The target was a thioredoxin-like fold domain-containing protein from Bacteria candidate phyla.

Target sequence: MANVKIQELSITGCDNCAAVRGVLEEEIQPEFPEVELEFIDMLSDEGQQIAGEHGIMSSPGIIVNGELFAVGGMDKNKLIDKIRQLS

Starting minibinder sequence: DNWDAIYERLAKDAAKLAKLFPKPFDRVYLRPEAEGISLDPKKNDPMYKLYLKGKEIANLPPSERKAKFREIAEGMSLGELRMLMFMSLHLANQ

This is the structural model for those sequences.
């Protein structure tokens, strides 16, 4: 059984980042308790490395198991489909 | 005072950051509206604001960019400065 890890690259004050985080914490995590969530400051050294690897120059960046999933926002139902595909 | 050293450090950091972007740069700027969550111009988007400021700097002649950068950079964190420098240099090369 493969673990699913979702990373959100975010910046303080980003409204879309906050909306995505809310969906991840309040809707995704409860439905999929085994999913690992990580929230990364896009302006940190780690965040810059990840952003550079995926060419992310807007916020948020959403990465699922190391693959760029979405930038600037996120479709909940498409994320659920992705999680089920990877589970 | 320390501005010349800070500016040089930011340019060095921006050059390192540019090596981390293996994809064409313009494909990740001004991302289309996210599926299910749209980019509302009235919402705070710090990355887009930095992009606009970087574009303002990049549109200047090279000799004027350092002074303009200093003017725009007031009050920014180190992370914001690194990103602003990165965007200004890469947009100038577009």
């Amino acid at each position: 059984m493969a673990n699913v890890k979702i990373q959100e690259l975010s910046i303080t004050g980003c409204d879309n980042c906050a909306a995505v985080r809310g969906v991840l914490e309040e809707e995704i995590q409860p439905e999929f308790p085994e999913v690992e969530l990580e929230f990364i400051d896009m302006l940190s050294d780690e965040g810059q490395q990840i952003a550079g690897e995926h060419g992310i120059m807007s916020s948020p960046g959403i990465i699922v198991n190391g693959e760029l999933f979405a930038v600037g926002g996120m479709d909940k139902n498409k994320l659920i489909d992705k999680i089920r595909q990877l589970s | 005072d320390n501005w010349d050293a800070i500016y040089e450090r930011l340019a060095k950091d921006a050059a390192k950051l540019a090596k981390l972007f293996p994809k064409p740069f313009d494909r990740v700027y001004l991302r289309p509206e996210a599926e299910g969550i749209s980019l509302d111009p009235k919402k705070n988007d710090p990355m887009y604001k930095l992009y606009l400021k970087g574009k303002e700097i990049a549109n200047l002649p090279p000799s004027e960019r350092k002074a303009k950068f200093r003017e725009i950079a007031e009050g920014m964190s180190l992370g914001e400065l690194r990103m602003l420098m990165f965007m200004s240099l890469h947009l100038a090369n577009q």

Every structure and every change in binding described here was predicted, not measured.

The first trial, R31E/P41H/F86Y, was predicted to boost binding. In the binder's helix 2, Pro41 had made no lasting contact, whereas His41 hydrogen-bonded to the target's Asn16. Loop residue 31 gave up a faint touch on the target's Ser58, and Tyr86 in helix 5 lay against the target's Met57, as phenylalanine had. The new hydrogen bond may have helped, but the mutations came together, so none could take the credit. This design became the parent, the best so far and the base for further mutations.

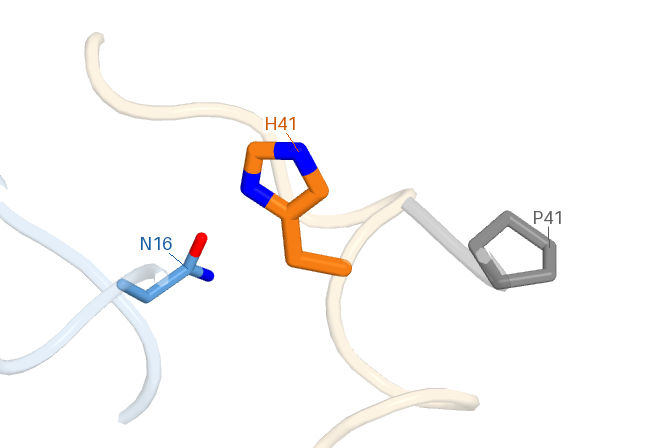
P41H and the target's Asn16, with the old binder laid onto the new pose, the old side chain gray, the new one orange and the target residue blue. These views use one predicted model apiece and draw its polar contacts as dashes; a bond that most other predictions lack is treated as absent in the text.

With A34E/I37G/M83F, predicted binding was sharply reduced, and the parent was kept. Its loop residues Ala34 and Ile37 had sat by the target's Gly73, and Met83 in helix 5 against the target's Leu43 and Met57. The variant could not be placed reliably. A rigid ring replacing flexible methionine, or a loop loosened by glycine, could have been responsible.

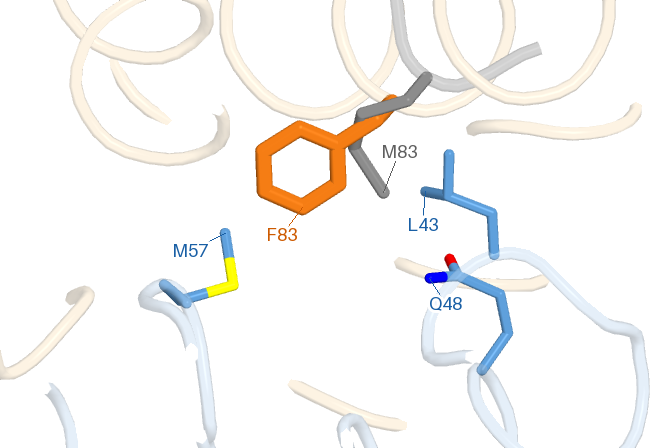
M83F beside the target's Leu43, Gln48 and Met57.

V28A/A34K/E35R ranked lower than the parent. Val28 in helix 1 had covered the target's Gly55 and Met57, which the shorter alanine no longer reached. In the binder's loop, Lys34 lost the contact with the target's Gly73. Arg35 removed a like-charge pairing with the target's Asp75 but found no steady partner, and the binder shifted. Any relief from repulsion was apparently outweighed.

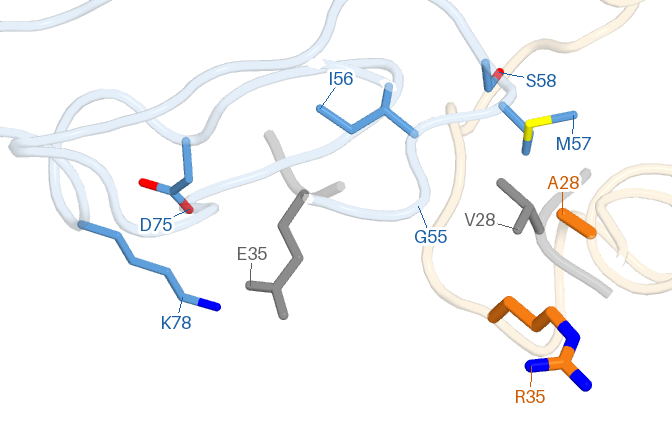
V28A and E35R with the target's Gly55, Ile56, Met57, Ser58, Asp75 and Lys78.

The next trial, L17I/E35G/M83L, was predicted to destabilize the complex severely. Leu17 in helix 1 had rested on the target's Gln48, and the binder's Met83 on the target's Leu43 and Met57. No dependable arrangement emerged afterwards, so the cause stayed open. Even swaps among hydrophobic residues alter branching and reach, and glycine makes a loop more flexible.

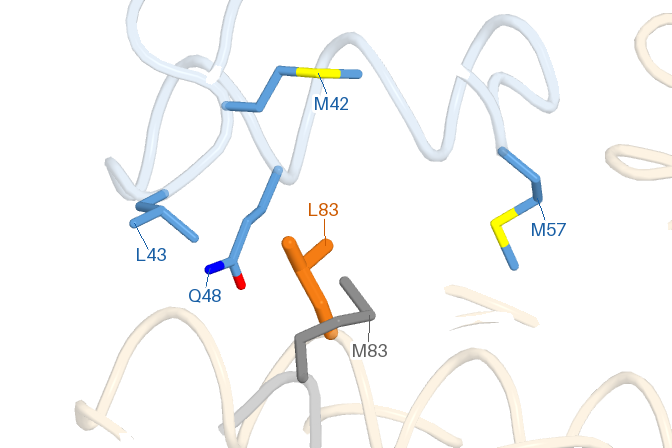
M83L among the target's Met42, Leu43, Gln48 and Met57.

K42L, in helix 2, was predicted to bind better and was carried forward. Neither lysine nor leucine held a steady contact with the target, so the effect was probably indirect. The binder settled differently: its Phe21 gained the target's Gln48 and its His41 the target's Gly72, while its Pro46 left the target's Gly13.

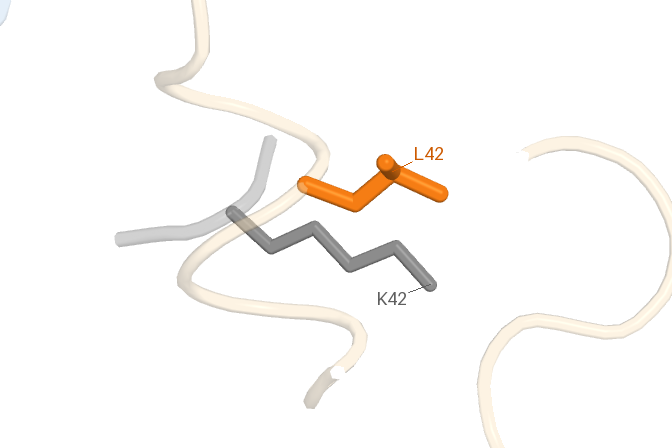
K42L, with no target residue near enough to be drawn.

Against this new parent, L20Y/H41L/M83V ranked far lower. The binder's His41 had been hydrogen-bonding to the target's Asn16, Ser58 and Ser59 backbone, which a leucine side chain cannot do. Its Leu20 had touched the target's Gln48 and Gln49, and its Met83 the target's Leu43. With all these sites altered and no trustworthy model of the complex, the loss could not be assigned to any one.

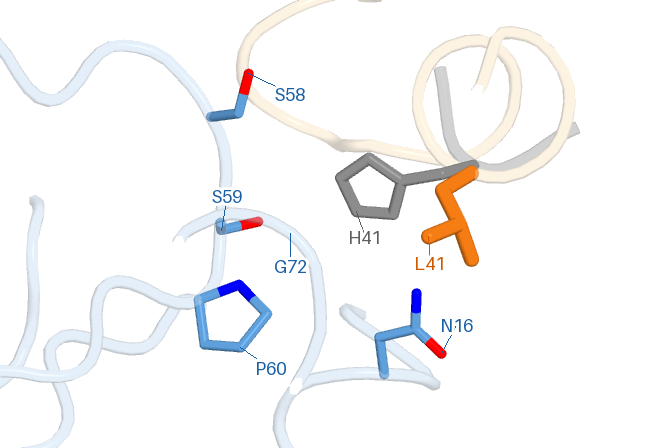
H41L with the target's Asn16, Ser58, Ser59, Pro60 and Gly72.

P24A was predicted to stabilize the complex greatly, and it joined the parent. Pro24 in helix 1 had had no steady partner. Ala24 lay against the target's Gly55, and the binder's Arg27 gained a hydrogen bond to that glycine's backbone. Proline lacks the amide hydrogen that a regular helix uses, so replacing it may have let this stretch fit the target more closely. The gain came even though the binder's His41 lost its hydrogen bonds to the target's Asn16 and Ser59.

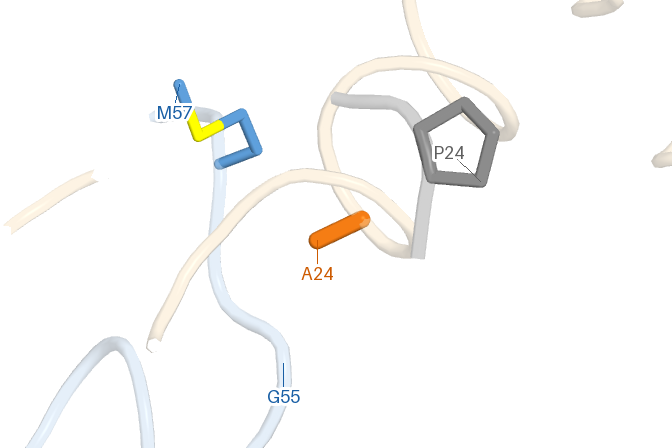
P24A by the target's Gly55 and Met57, with the old binder laid onto the new pose.

Predicted binding was much reduced by D45T. From a binder loop, Asp45 had hydrogen-bonded to both the side chain and the backbone of the target's Ser59, while threonine only grazed that serine and its neighbor Ser58. A carboxylate can accept hydrogen bonds through both oxygens, and threonine's hydroxyl presumably could not reproduce that geometry.

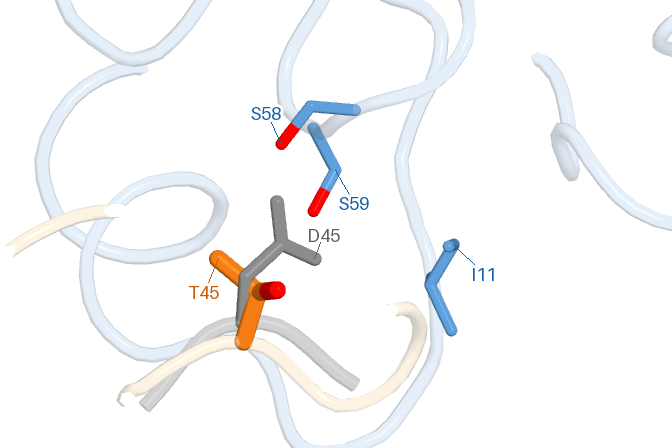
The binder's D45T with the target's Ile11, Ser58 and Ser59.

M47G, in helix 3, was predicted to bind far worse. The binder's Met47 had nestled among the target's Ile11, Met42 and Ser58, and with glycine there, no convincing complex was found. Removing the side chain probably left a largely hydrophobic patch uncovered, and may also have weakened the helix.

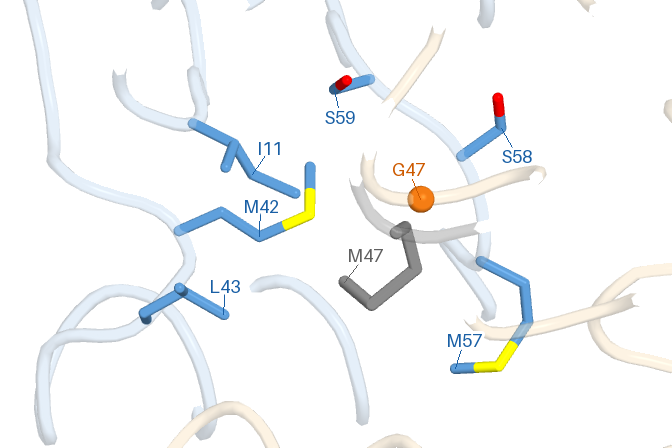
M47G facing the target's Ile11, Met42, Leu43, Met57, Ser58 and Ser59.

At the same position, M47W also ranked far below the parent. Tryptophan kept methionine's partners and added the target's Met57, so the contacts alone did not explain the drop. Taken with the glycine trial, it suggested that this site favored a side chain long enough to fill it yet flexible enough to follow its shape.

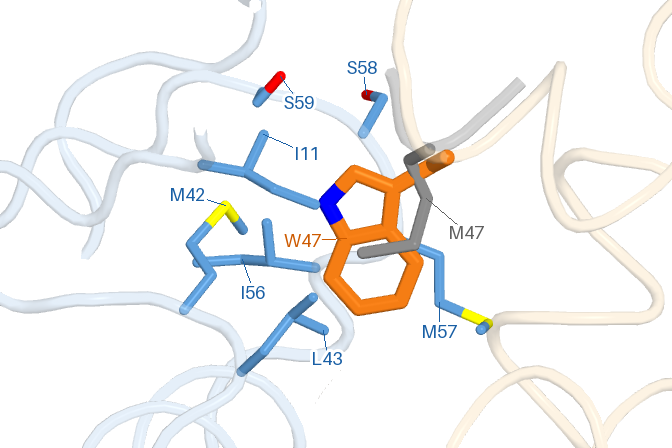
M47W facing the target's Ile11, Met42, Leu43, Ile56, Met57, Ser58 and Ser59.

L20Y, now tried alone, was predicted to diminish binding. Leu20 in helix 1 had leaned on the target's Gln49, whereas tyrosine met Gly52, about a turn along the same target helix. The larger ring thus traded one partner for another, apparently at a cost.

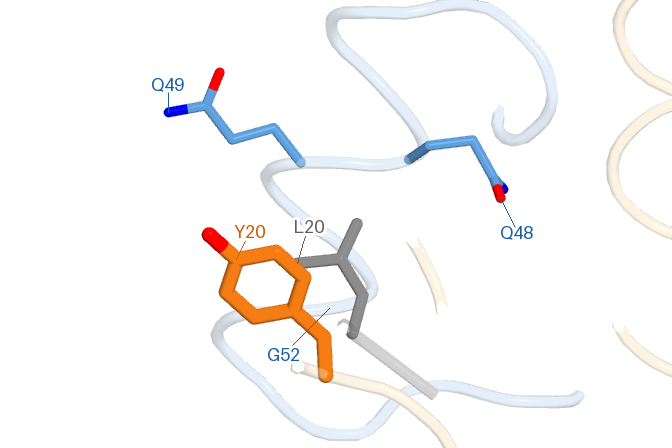
L20Y alongside the target's Gln48, Gln49 and Gly52.

A11K, earlier in helix 1, ranked much lower. Neither residue made a lasting contact with the target, yet farther along the binder's helix, Ala24 and Arg27 let go of the target's Gly55, and Val28 of the target's Met57. A long, charged side chain may have disturbed how helix 1 sat within the binder. Hydrogen bonds gained by the binder's His41 evidently did not compensate.

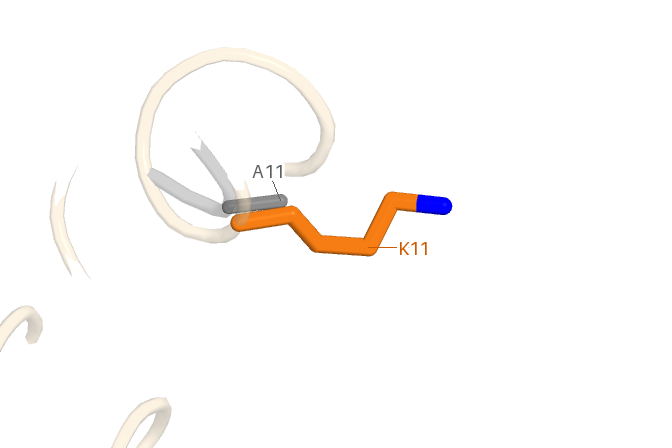
A11K, with no target residue within drawing range.

The mutation L20I was predicted to diminish binding greatly. Like tyrosine, isoleucine touched the target's Gly52 instead of Gln49. Both replacements pointed to a preference for leucine's shape, though the contacts did not show why this one fared so poorly. Isoleucine branches next to the backbone, which may have suited the helix less well.

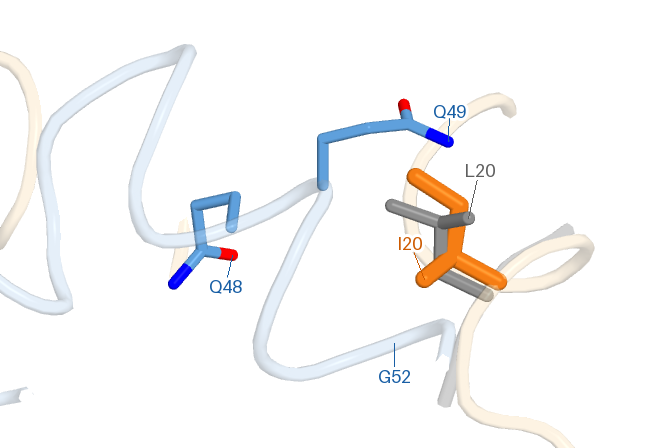
L20I alongside the target's Gln48, Gln49 and Gly52.

For L20T/R27T/M87Y, predicted binding was steeply reduced. The threonines lost the contact with the target's Gln49 and the hydrogen bond to its Gly55. The binder moved, and its Phe21 left the target's Gln48, Ala51 and Gly52 for Glu53. Tyr87 in helix 5 did hydrogen-bond to the backbone of the target's Met57, but that seemed a poor exchange for the seating of helix 1.

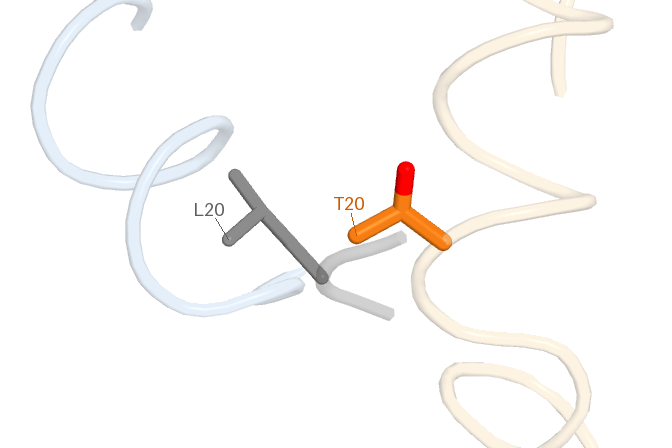
L20T, with the old binder laid onto the new pose and no target residue near enough to be drawn.

G79L, in helix 5, was predicted to destabilize the complex badly. The binder's Gly79 had only brushed the target's Leu43, and the leucine variant had no reliable placement. A light contact need not mean spare room, and glycine may have been what allowed the helix to approach so closely.

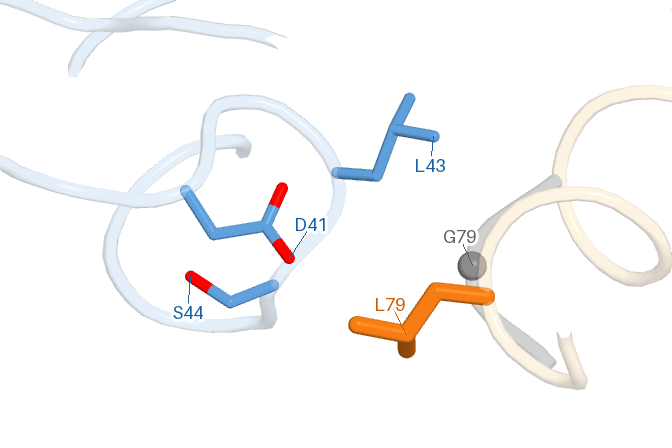
G79L near the target's Asp41, Leu43 and Ser44.

The A24L trial ranked far lower than the parent. Leucine reached the target's Met57 instead of Gly55, and the binder's Arg27 lost its hydrogen bond to that glycine. With alanine ahead of both proline and leucine, position 24 appeared to favor a small, helix-friendly residue that let the target's backbone come close.

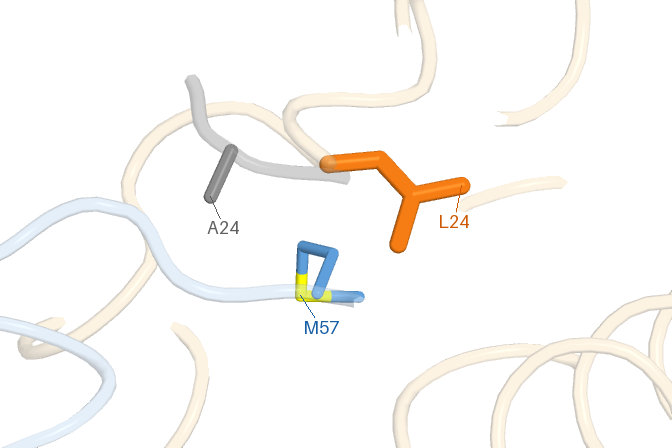
A24L by the target's Met57, with the old binder laid onto the new pose.

One residue along, F25V was predicted to bind much worse. Valine still touched the target's Met57, as phenylalanine had, but the binder's Ala24 and Arg27 both lost the target's Gly55. The aromatic ring may have braced this part of helix 1. Again the binder's His41 regained hydrogen bonds without rescuing the design.

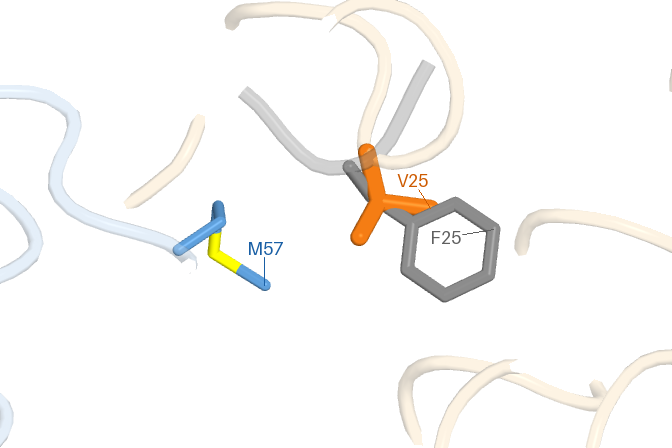
F25V next to the target's Met57.

Predicted binding fell heavily with L42H/P46Y/G79M. Pro46 in helix 3 had fitted against the target's Ile11 and Cys14, while the binder's Leu42 and Gly79 had skimmed the target's Ser58 and Leu43, respectively. The variant's position was too uncertain to read contacts from. Crowding at binder position 46 or 79 was plausible, the latter in keeping with G79L.

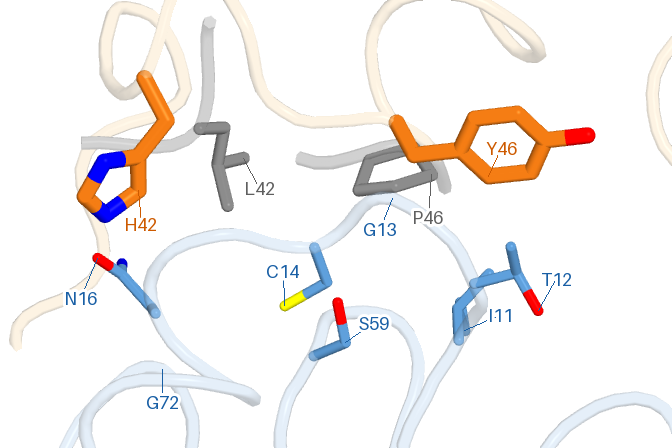
P46Y and L42H, with the variant laid onto the parent's pose, by the target's Ile11, Thr12, Gly13, Cys14, Asn16, Ser59 and Gly72.

E80F, in helix 5, was predicted to diminish binding sharply. Phenylalanine kept glutamate's contact with the target's Leu43 and added its Ile11. Elsewhere, however, the binder's Arg27 lost its bond to the target's Gly55, and the binder's Tyr29 no longer lay against the target's Met57. The extra hydrophobic contact may have come at the expense of the fit along helix 1.

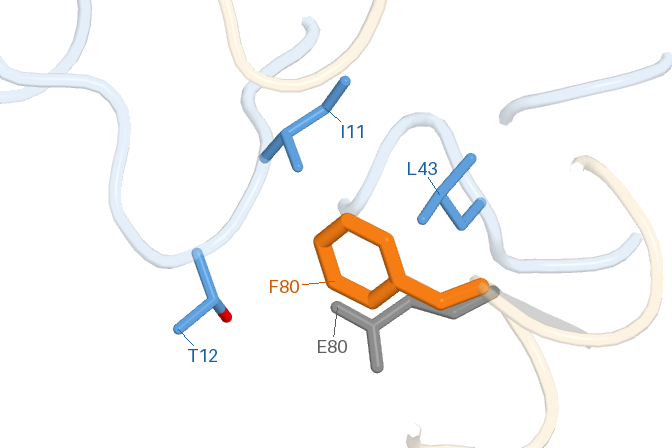
E80F with the target's Ile11, Thr12 and Leu43.

The best design overall was therefore the parent established by the seventh trial. It carried P24A/R31E/P41H/K42L/F86Y, ranked far higher than the starting binder, and had a confidently predicted interface.

Final sequence: DNWDAIYERLAKDAAKLAKLFPKAFDRVYLEPEAEGISLDHLKNDPMYKLYLKGKEIANLPPSERKAKFREIAEGMSLGELRMLMYMSLHLANQ

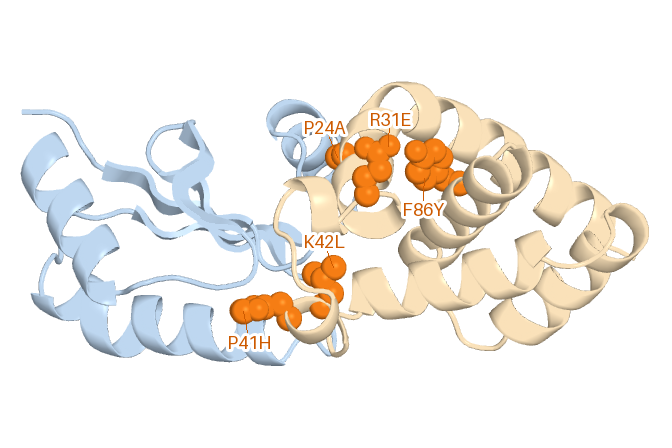
The whole final complex, with the target pale blue, the binder pale orange and the side chains that differ from the start as orange spheres.

So what did this target want from a binder? The predictions favored a helix 1 lying closely along the target from Gln48 to Met57. On the binder, that meant Leu17, Leu20 and Phe21 against the target's helix, with leucine preferred at 20 over tyrosine or isoleucine. It meant a small alanine at 24 and a hydrogen-bonding arginine at 27, both facing the target's Gly55. And it meant a hydrophobic cluster of Phe25, Val28 and Tyr29 around the target's Met57.

Beyond that helix, they favored an aspartate at binder position 45 to hold the target's Ser59, followed by compact Pro46 and flexible Met47 over the patch around the target's Ile11. In the binder's helix 5, Gly79 seemed to leave room for the target's Leu43, Glu80 and Met83 lay against it, and Arg82 formed a salt bridge with the target's Asp45.

The predictions argued against adding bulk at binder positions 24, 47, 79 and 80, trimming the side chains at 25 and 47, or putting lysine at 11, even away from the interface. Variants often ranked lower despite a new contact, and every one seen to lose the hydrogen bond to the target's Gly55 was predicted to bind far worse.